Variants of a minibinder against a DinB-like domain

The starting design is a 76-residue minibinder that lays its second and third helices against a DinB-like domain-containing protein from Planctomycetota. All structures and effects on binding described here are computed, not measured.

Target sequence: MQRTTGNIIADSLESAVSYADRLRQDIPHIEAARFARPGGHMVSSNHPCFIFGHLSLYPPKVLGQLDQKSLPIPAGFEKTFDKTATCQDDPNHTVYPSFDEVLAFFSAGHKKLIETLRGTPNEAFDHPNPAEGPLAERFPTLSSVHAFYCGGHIMSHLGQLSAWRRMQGLPPA

Starting design: SEDEKELQKLIKRDKAGDIFDFGLLFALFPFLDKLIDKLAAGELSKKDEEETFRRLVIALEIYDRRVKEFDDMADN

A model of the two together, with the target as the first chain:
């Protein structure tokens, strides 16, 4: 019996989430919403809090496209972390939720998404991608766009996280 | 310099406009690592430090913008 589409996507997402978990382990939580300072020079590249917050919005997006229930998005997360938001340095801890809160929603959301993907029949993934433009042209069905969100997309953001770690002098994960 | 030549090649590749050029993201990482290592070593002259930092900022901007564009591709 062939592996279902949902299981194939979930295998990829589990691997990415496992890598994300390794990357976050030694990040000091007080530093998680701070721009990196390579060689003492501040850069405005995305910081861990923003990266995990942004990624935490993707399980609700994918589940909604599959007509499945998702965990409620915490108040303020959409405004703070969606695609229209710009990452800000937060030296006074007044802009972002705690890193613990962000990580909790990221983890719970991705756990629910992985479970739902594995139980989703193949036919659900044959529906058209509801987006318009280049994303829909490149990824014409839910199978293809969810494979992107749960693979290349999350991994590209984890590349930002890896760069932030390097700029902060943290060891390889 | 060789770092400036490498940066200009990456800029040219970015300007070619292939929004799904994942290979560009992979090319950016070893370049970013090299620049970060030079800054962290603390052995550059002040002028070379400023130029290395400038290159790092530009390369990071390319990476971050392309990652953000994956979310923005609903409209053209």
């Amino acid at each position: 019996m062939q592996r279902t589409t949902g299981n194939i996507i979930a295998d990829s997402l589990e691997s990415a989430v496992s890598y994300a978990d390794r990357l976050r382990q030694d990040i000091p939580h007080i530093e998680a919403a701070r721009f990196a300072r390579p060689g003492g020079h501040m850069v405005s590249s995305n910081h861990p809090c923003f990266i995990f917050g942004h990624l935490s919005l993707y399980p609700p997006k994918v589940l909604g496209q599959l007509d499945q229930k998702s965990l409620p998005i915490p108040a303020g997360f959409e405004k703070t972390f969606d695609k229209t938001a710009t990452c800000q340095d937060d030296p006074n801890h007044t802009v972002y939720p705690s890193f613990d809160e962000v990580l909790a929603f990221f983890s719970a959301g991705h756990k629910k998404l992985i479970e739902t993907l594995r139980g989703t029949p193949n036919e659900a993934f044959d529906h058209p991608n509801p987006a318009e433009g280049p994303l829909a042209e490149r990824f014409p069905t839910l199978s293809s766009v969810h494979a992107f969100y749960c693979g290349g997309h999350i991994m590209s953001h984890l590349g930002q996280l890896s760069a932030w770690r390097r700029m902060q002098g943290l060891p390889p994960a | 310099s060789e770092d400036e030549k490498e940066l200009q090649k990456l800029i040219k590749r970015d300007k070619a406009g292939d929004i799904f050029d994942f290979g560009l993201l992979f090319a950016l990482f070893p370049f970013l690592d090299k620049l970060i290592d030079k800054l962290a070593a603390g052995e550059l002259s002040k002028k070379d430090e400023e130029e290395t930092f400038r290159r790092l900022v530009i390369a990071l901007e390319i990476y971050d913008r392309r990652v953000k564009e994956f979310d923005d591709m609903a409209d053209n």

The binder's third helix runs from F53, beside target H41 and V43, to D71, which hydrogen-bonds to target H54, Y58 and H153. On its second helix, D33 and D37 form salt bridges with target R166. Each round edits the incumbent, the best design so far, and is judged against it.

1. F20Y leaves the ranking about the same. In a binder loop, F20 rests against target R138 and F139. Tyrosine keeps the first contact and trades the second for a hydrogen bond to the backbone of target P134. Binder M73 gains target F139 and F148, while binder F22 loses F148. These exchanges may balance, and the edit is not kept.

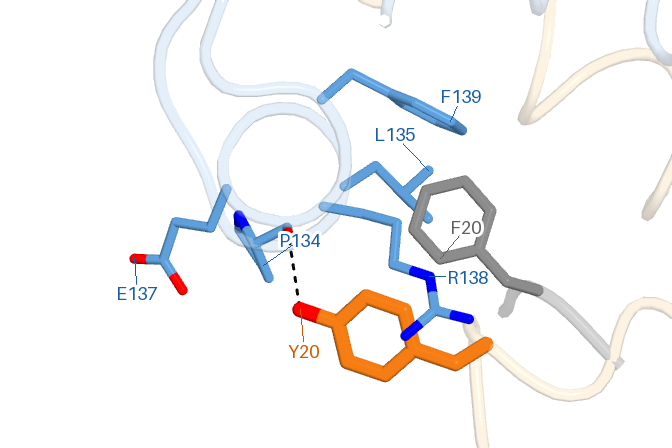
F20Y near target P134, R138 and F139, with the old side chain in gray, the new one in orange and target residues in blue. Only one of the repeated predictions is pictured each time, with dashes for its possible hydrogen bonds; some don't hold up in repeat predictions, and the text doesn't count them.

2. I36Y is predicted to impair binding. From the second helix, I36 touches target R166 and M167. Tyrosine also reaches target A163, but binder L56 loses target P38. The larger ring may disturb how the helices sit despite its added contact, and isoleucine stays.

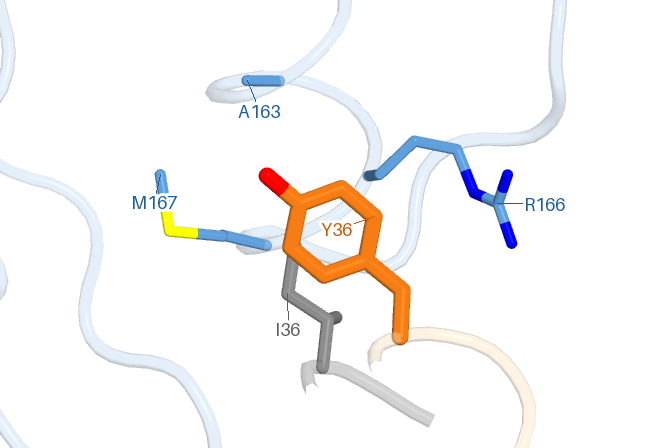
I36Y beside target A163, R166 and M167.

3. Together, F22D, F29L and Y63H are predicted to be harmless, though no better. In the second helix, position 22 gives up target F148, while leucine at 29 still meets target G159. In the third, histidine at 63 retains target Q160 but loses tyrosine's contact with G159 and its hydrogen bond to the backbone of target S156. The individual effects cannot be separated, and the set is dropped.

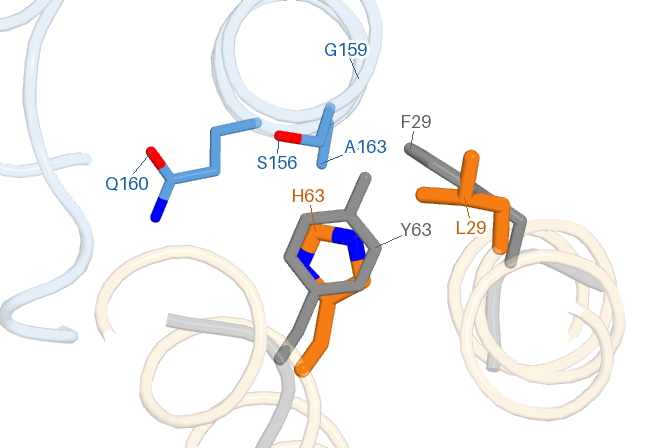
Y63H and F29L with target S156, G159, Q160 and A163.

4. The predicted effect of F70W is neutral. F70, on the third helix, lies against target F148 and S156, whereas tryptophan meets only F148. The contact with S156 thus appears dispensable, and the incumbent stands.

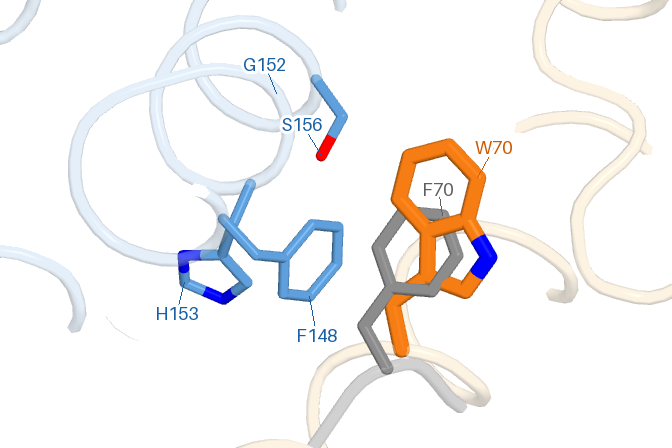
F70W near target F148, H153 and S156.

5. With L56T, the design is predicted to bind more weakly. This third-helix leucine leans on target P38, but threonine finds no lasting partner, and binder D71 loses its hydrogen bond to target Y58. A shorter, more polar side chain probably covers the nonpolar proline ring poorly. Leucine is retained.

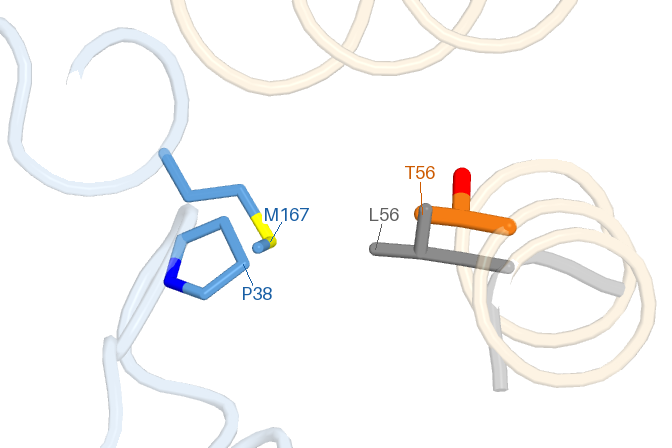
L56T with target P38 and M167.

6. L60K ranks lower. One turn further along, L60 sits against target V43 and M167. Lysine leaves both to touch and hydrogen-bond with target S45, while binder L56 loses target P38 and binder D64 no longer packs against S45. The new bond seems poor compensation for bringing a charge to a hydrophobic patch, and the edit is discarded.

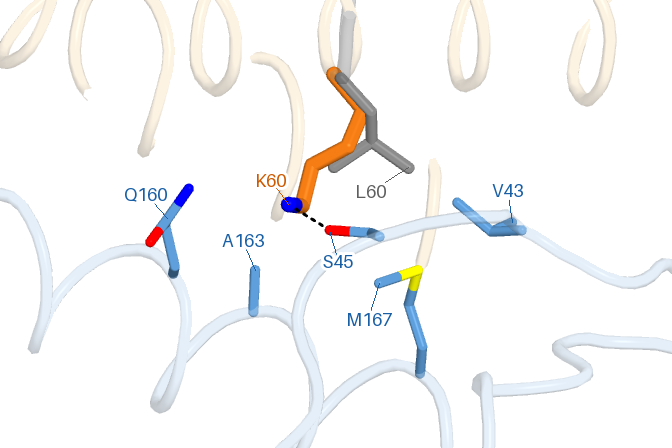
L60K among target V43, S45 and M167.

7. A40N is predicted to improve binding. Alanine at this second-helix position has no persistent contact, whereas asparagine hydrogen-bonds to the backbone of target G39 and R166. Binder L39 and E49 also come against target P38 and H41, respectively, although binder D64 loses its packing with target S45. The amide plausibly fastens this edge of the interface by reaching backbone groups that a methyl cannot engage. The variant becomes the incumbent.

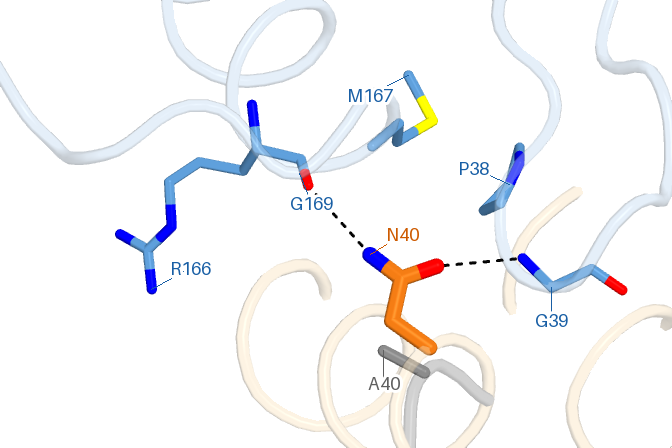
A40N near target P38, G39 and R166.

8. K68F is predicted to be harmful. On the third helix, K68 donates a hydrogen bond to the backbone of target K83, a residue that phenylalanine can only lie against. Binder F20 gains target P134, but binder D64 loses its hydrogen bond to target S45. This target loop may prefer a polar partner, and lysine remains.

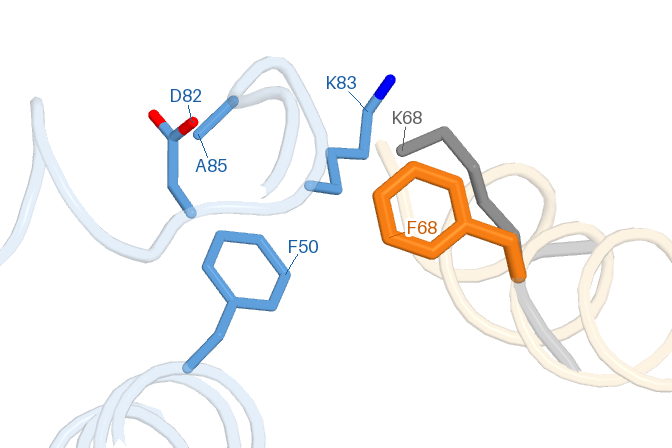
K68F beside target D82, K83 and A85.

9. V67A ranks about level with the incumbent. The third-helix valine fits against target S156, H157 and Q160, which alanine only grazes. The bond from binder D64 to target S45 disappears again, suggesting that its loss alone does not explain the previous round. The edit is not adopted.

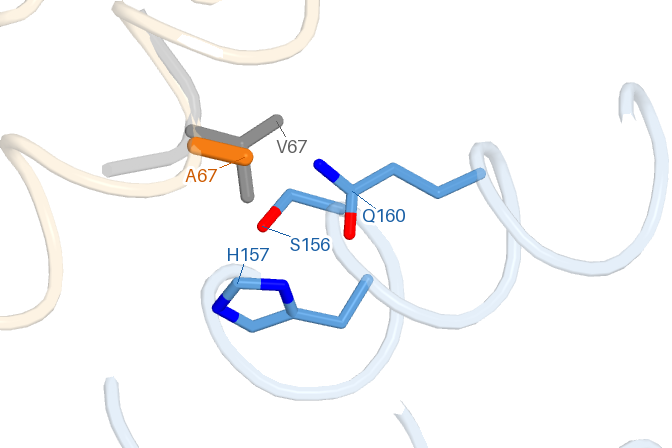
V67A facing target S156, H157 and Q160.

10. For L32Q, the predicted effect is positive. L32, in the second helix, makes no stable contact with the target. Glutamine just brushes target A163, and binder D33 regains close contact with target R166. These modest changes do not clearly explain the result. The edit is carried forward alongside A40N.

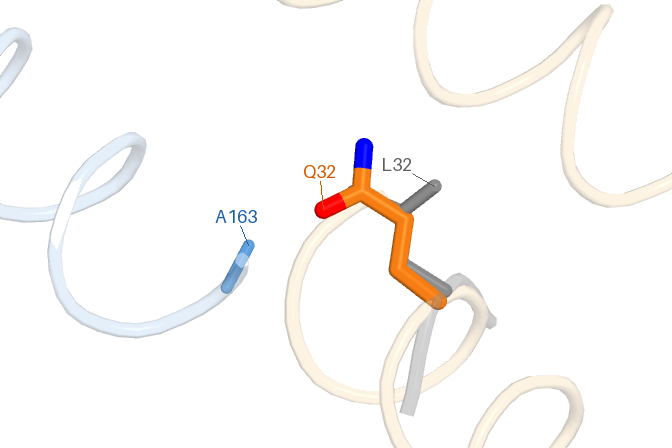
L32Q next to target A163.

11. The variant combining F29L, F70I and A74L is predicted to bind more tightly. Leucine at 29 keeps target G159 but loses S162, and isoleucine at 70 keeps target F148 but loses S156. Near the end of the third helix, A74 touches only target Y149, to which its backbone also hydrogen-bonds. Leucine preserves both interactions and extends to target Y58, L135, F148 and H153. Binder Y63 also settles against target S156, and binder F20 exchanges target F139 for P134. Filling the largely aromatic pocket around position 74 is a plausible explanation, but no variant isolates that edit. All three enter the incumbent.

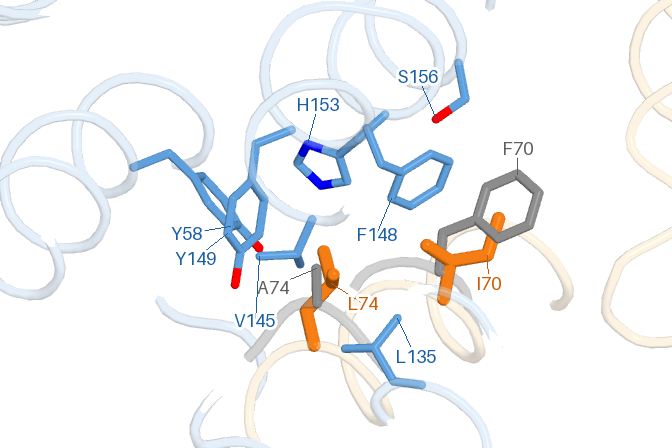
A74L and F70I with target Y58, L135, F148, Y149 and H153.

12. F53Y makes no appreciable difference to predicted binding. Either ring lies against target H41 and V43 from the third helix, and tyrosine adds a hydrogen bond to the backbone of target M42. That bond may only repay the cost of removing the hydroxyl from water. Phenylalanine stays.

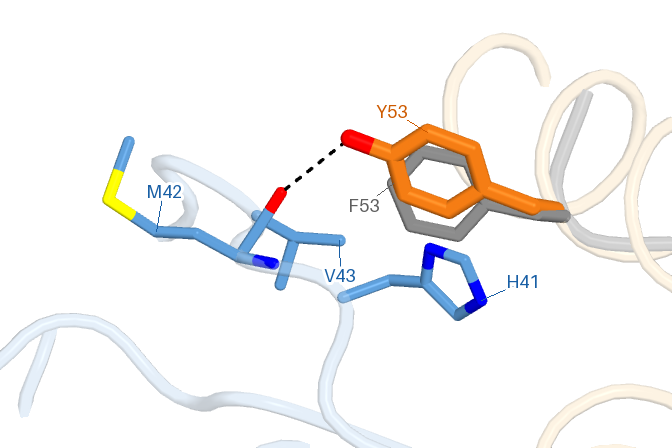
F53Y alongside target H41, M42 and V43.

13. N76S is predicted to be neither helpful nor harmful. The binder's terminal residue shares a backbone-to-backbone hydrogen bond with target E132, which serine keeps while adding another to the same backbone. An extra bond at a presumably mobile chain end may be worth little, and the edit is set aside.

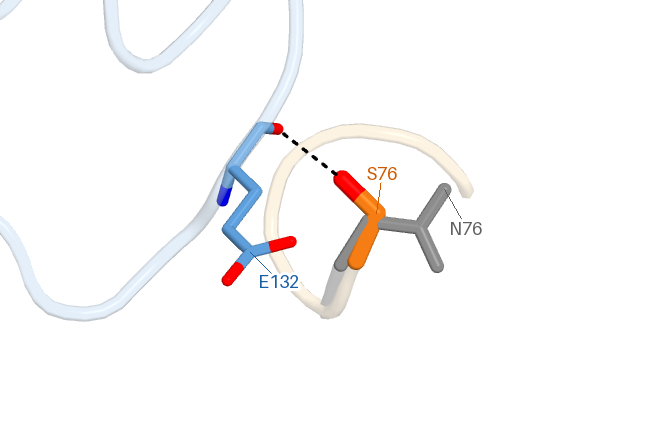
N76S beside target E132.

14. With L29Q, the ranking hardly moves. The second-helix leucine covers target G159, whereas glutamine only skims it. Close hydrophobic contact here seems to contribute little, and the incumbent is unchanged.

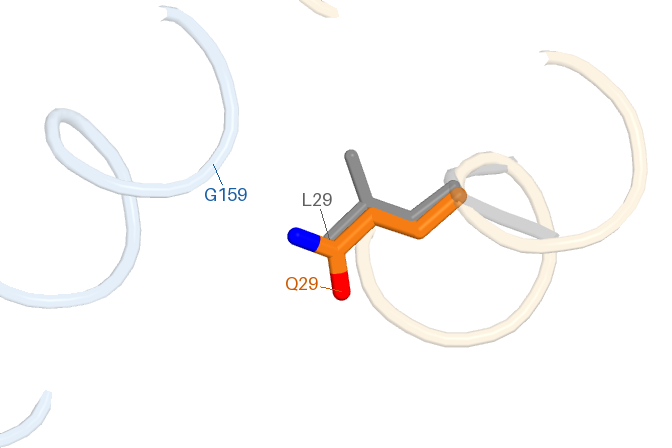
L29Q opposite target G159.

15. E49D has a neutral predicted effect. Both acids touch target H41 and hydrogen-bond to it from the third helix, so the carboxylate apparently reaches its partner at either length. Glutamate is retained.

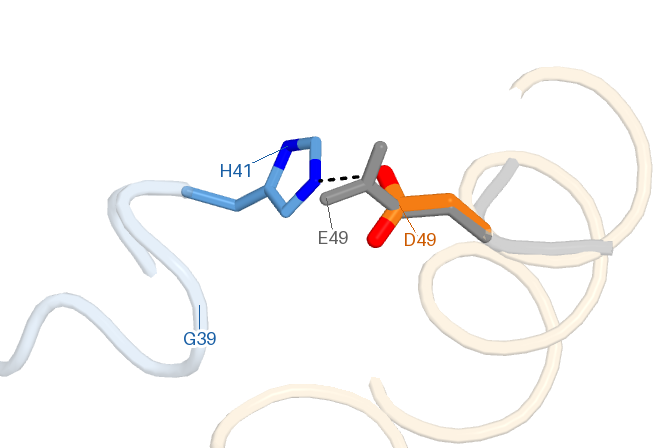
E49D near target G39 and H41.

16. L60V is predicted to be harmless, with no gain. Valine keeps target V43 but loses M167, and binder F53 and L56 lose target V43 and P38, respectively. In return, binder N40 touches P38 and bonds to the backbone of M167, and binder D64 recovers its bond to target S45. Unlike lysine, valine keeps the site nonpolar, which may allow neighbouring contacts to compensate. The edit is not kept.

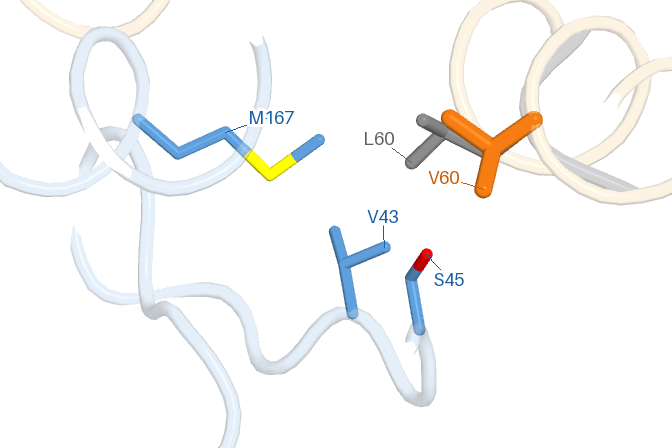
L60V among target V43, S45 and M167.

17. M73F ranks much like the incumbent. Late in the third helix, methionine touches target L135, and phenylalanine adds target P134 and R138. However, binder F20 shifts from P134 to target F139 and F148, and binder L74 loses L135. The ring seems to compete with its neighbours for the same surface, and methionine stays.

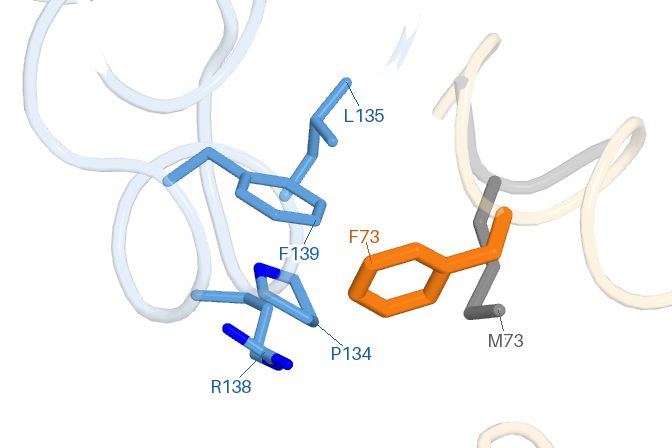
M73F with target P134, L135, R138 and F139.

The best design overall is the incumbent from round 11, carrying F29L, L32Q, A40N, F70I and A74L. It ranks far higher than the starting design, and its interface is predicted with confidence.

Final design: SEDEKELQKLIKRDKAGDIFDFGLLFALLPFQDKLIDKLNAGELSKKDEEETFRRLVIALEIYDRRVKEIDDMLDN

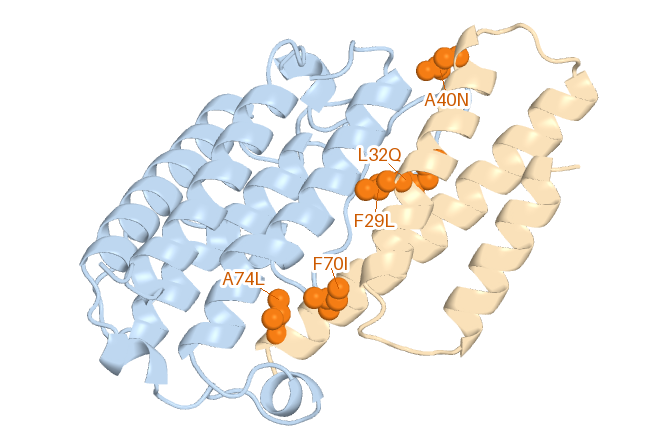
The final complex, with the target in pale blue, the binder in pale orange and the side chains that differ from the start as orange spheres.

Against this target, the predictions favor hydrophobic contacts along two helices, secured by well-placed polar groups. On the third helix, they favor leucine at binder position 56 beside target P38, a nonpolar residue at 60 against target V43, and lysine at 68 bonding to the backbone of target K83. The best design also places binder L74 among target Y58, L135, F148, Y149 and H153, although its benefit is predicted only together with binder L29 and I70. On the second helix, the preferences are isoleucine over tyrosine at 36, asparagine at 40 to engage the target backbone, and, for less clear reasons, glutamine at 32. Binder D33 and D37 pair with target R166, and binder D71 bonds to target H54, Y58, H153 and H157, but no round tests these acids.

The predictions disfavor a bulky ring at binder position 36, a short polar residue at 56, a positive charge at 60 and an aromatic residue that cannot donate a hydrogen bond at 68. They tolerate the single edits tried at 20, 29, 49, 53, 67, 70, 73 and 76, where an added contact or hydrogen bond does not by itself raise the ranking.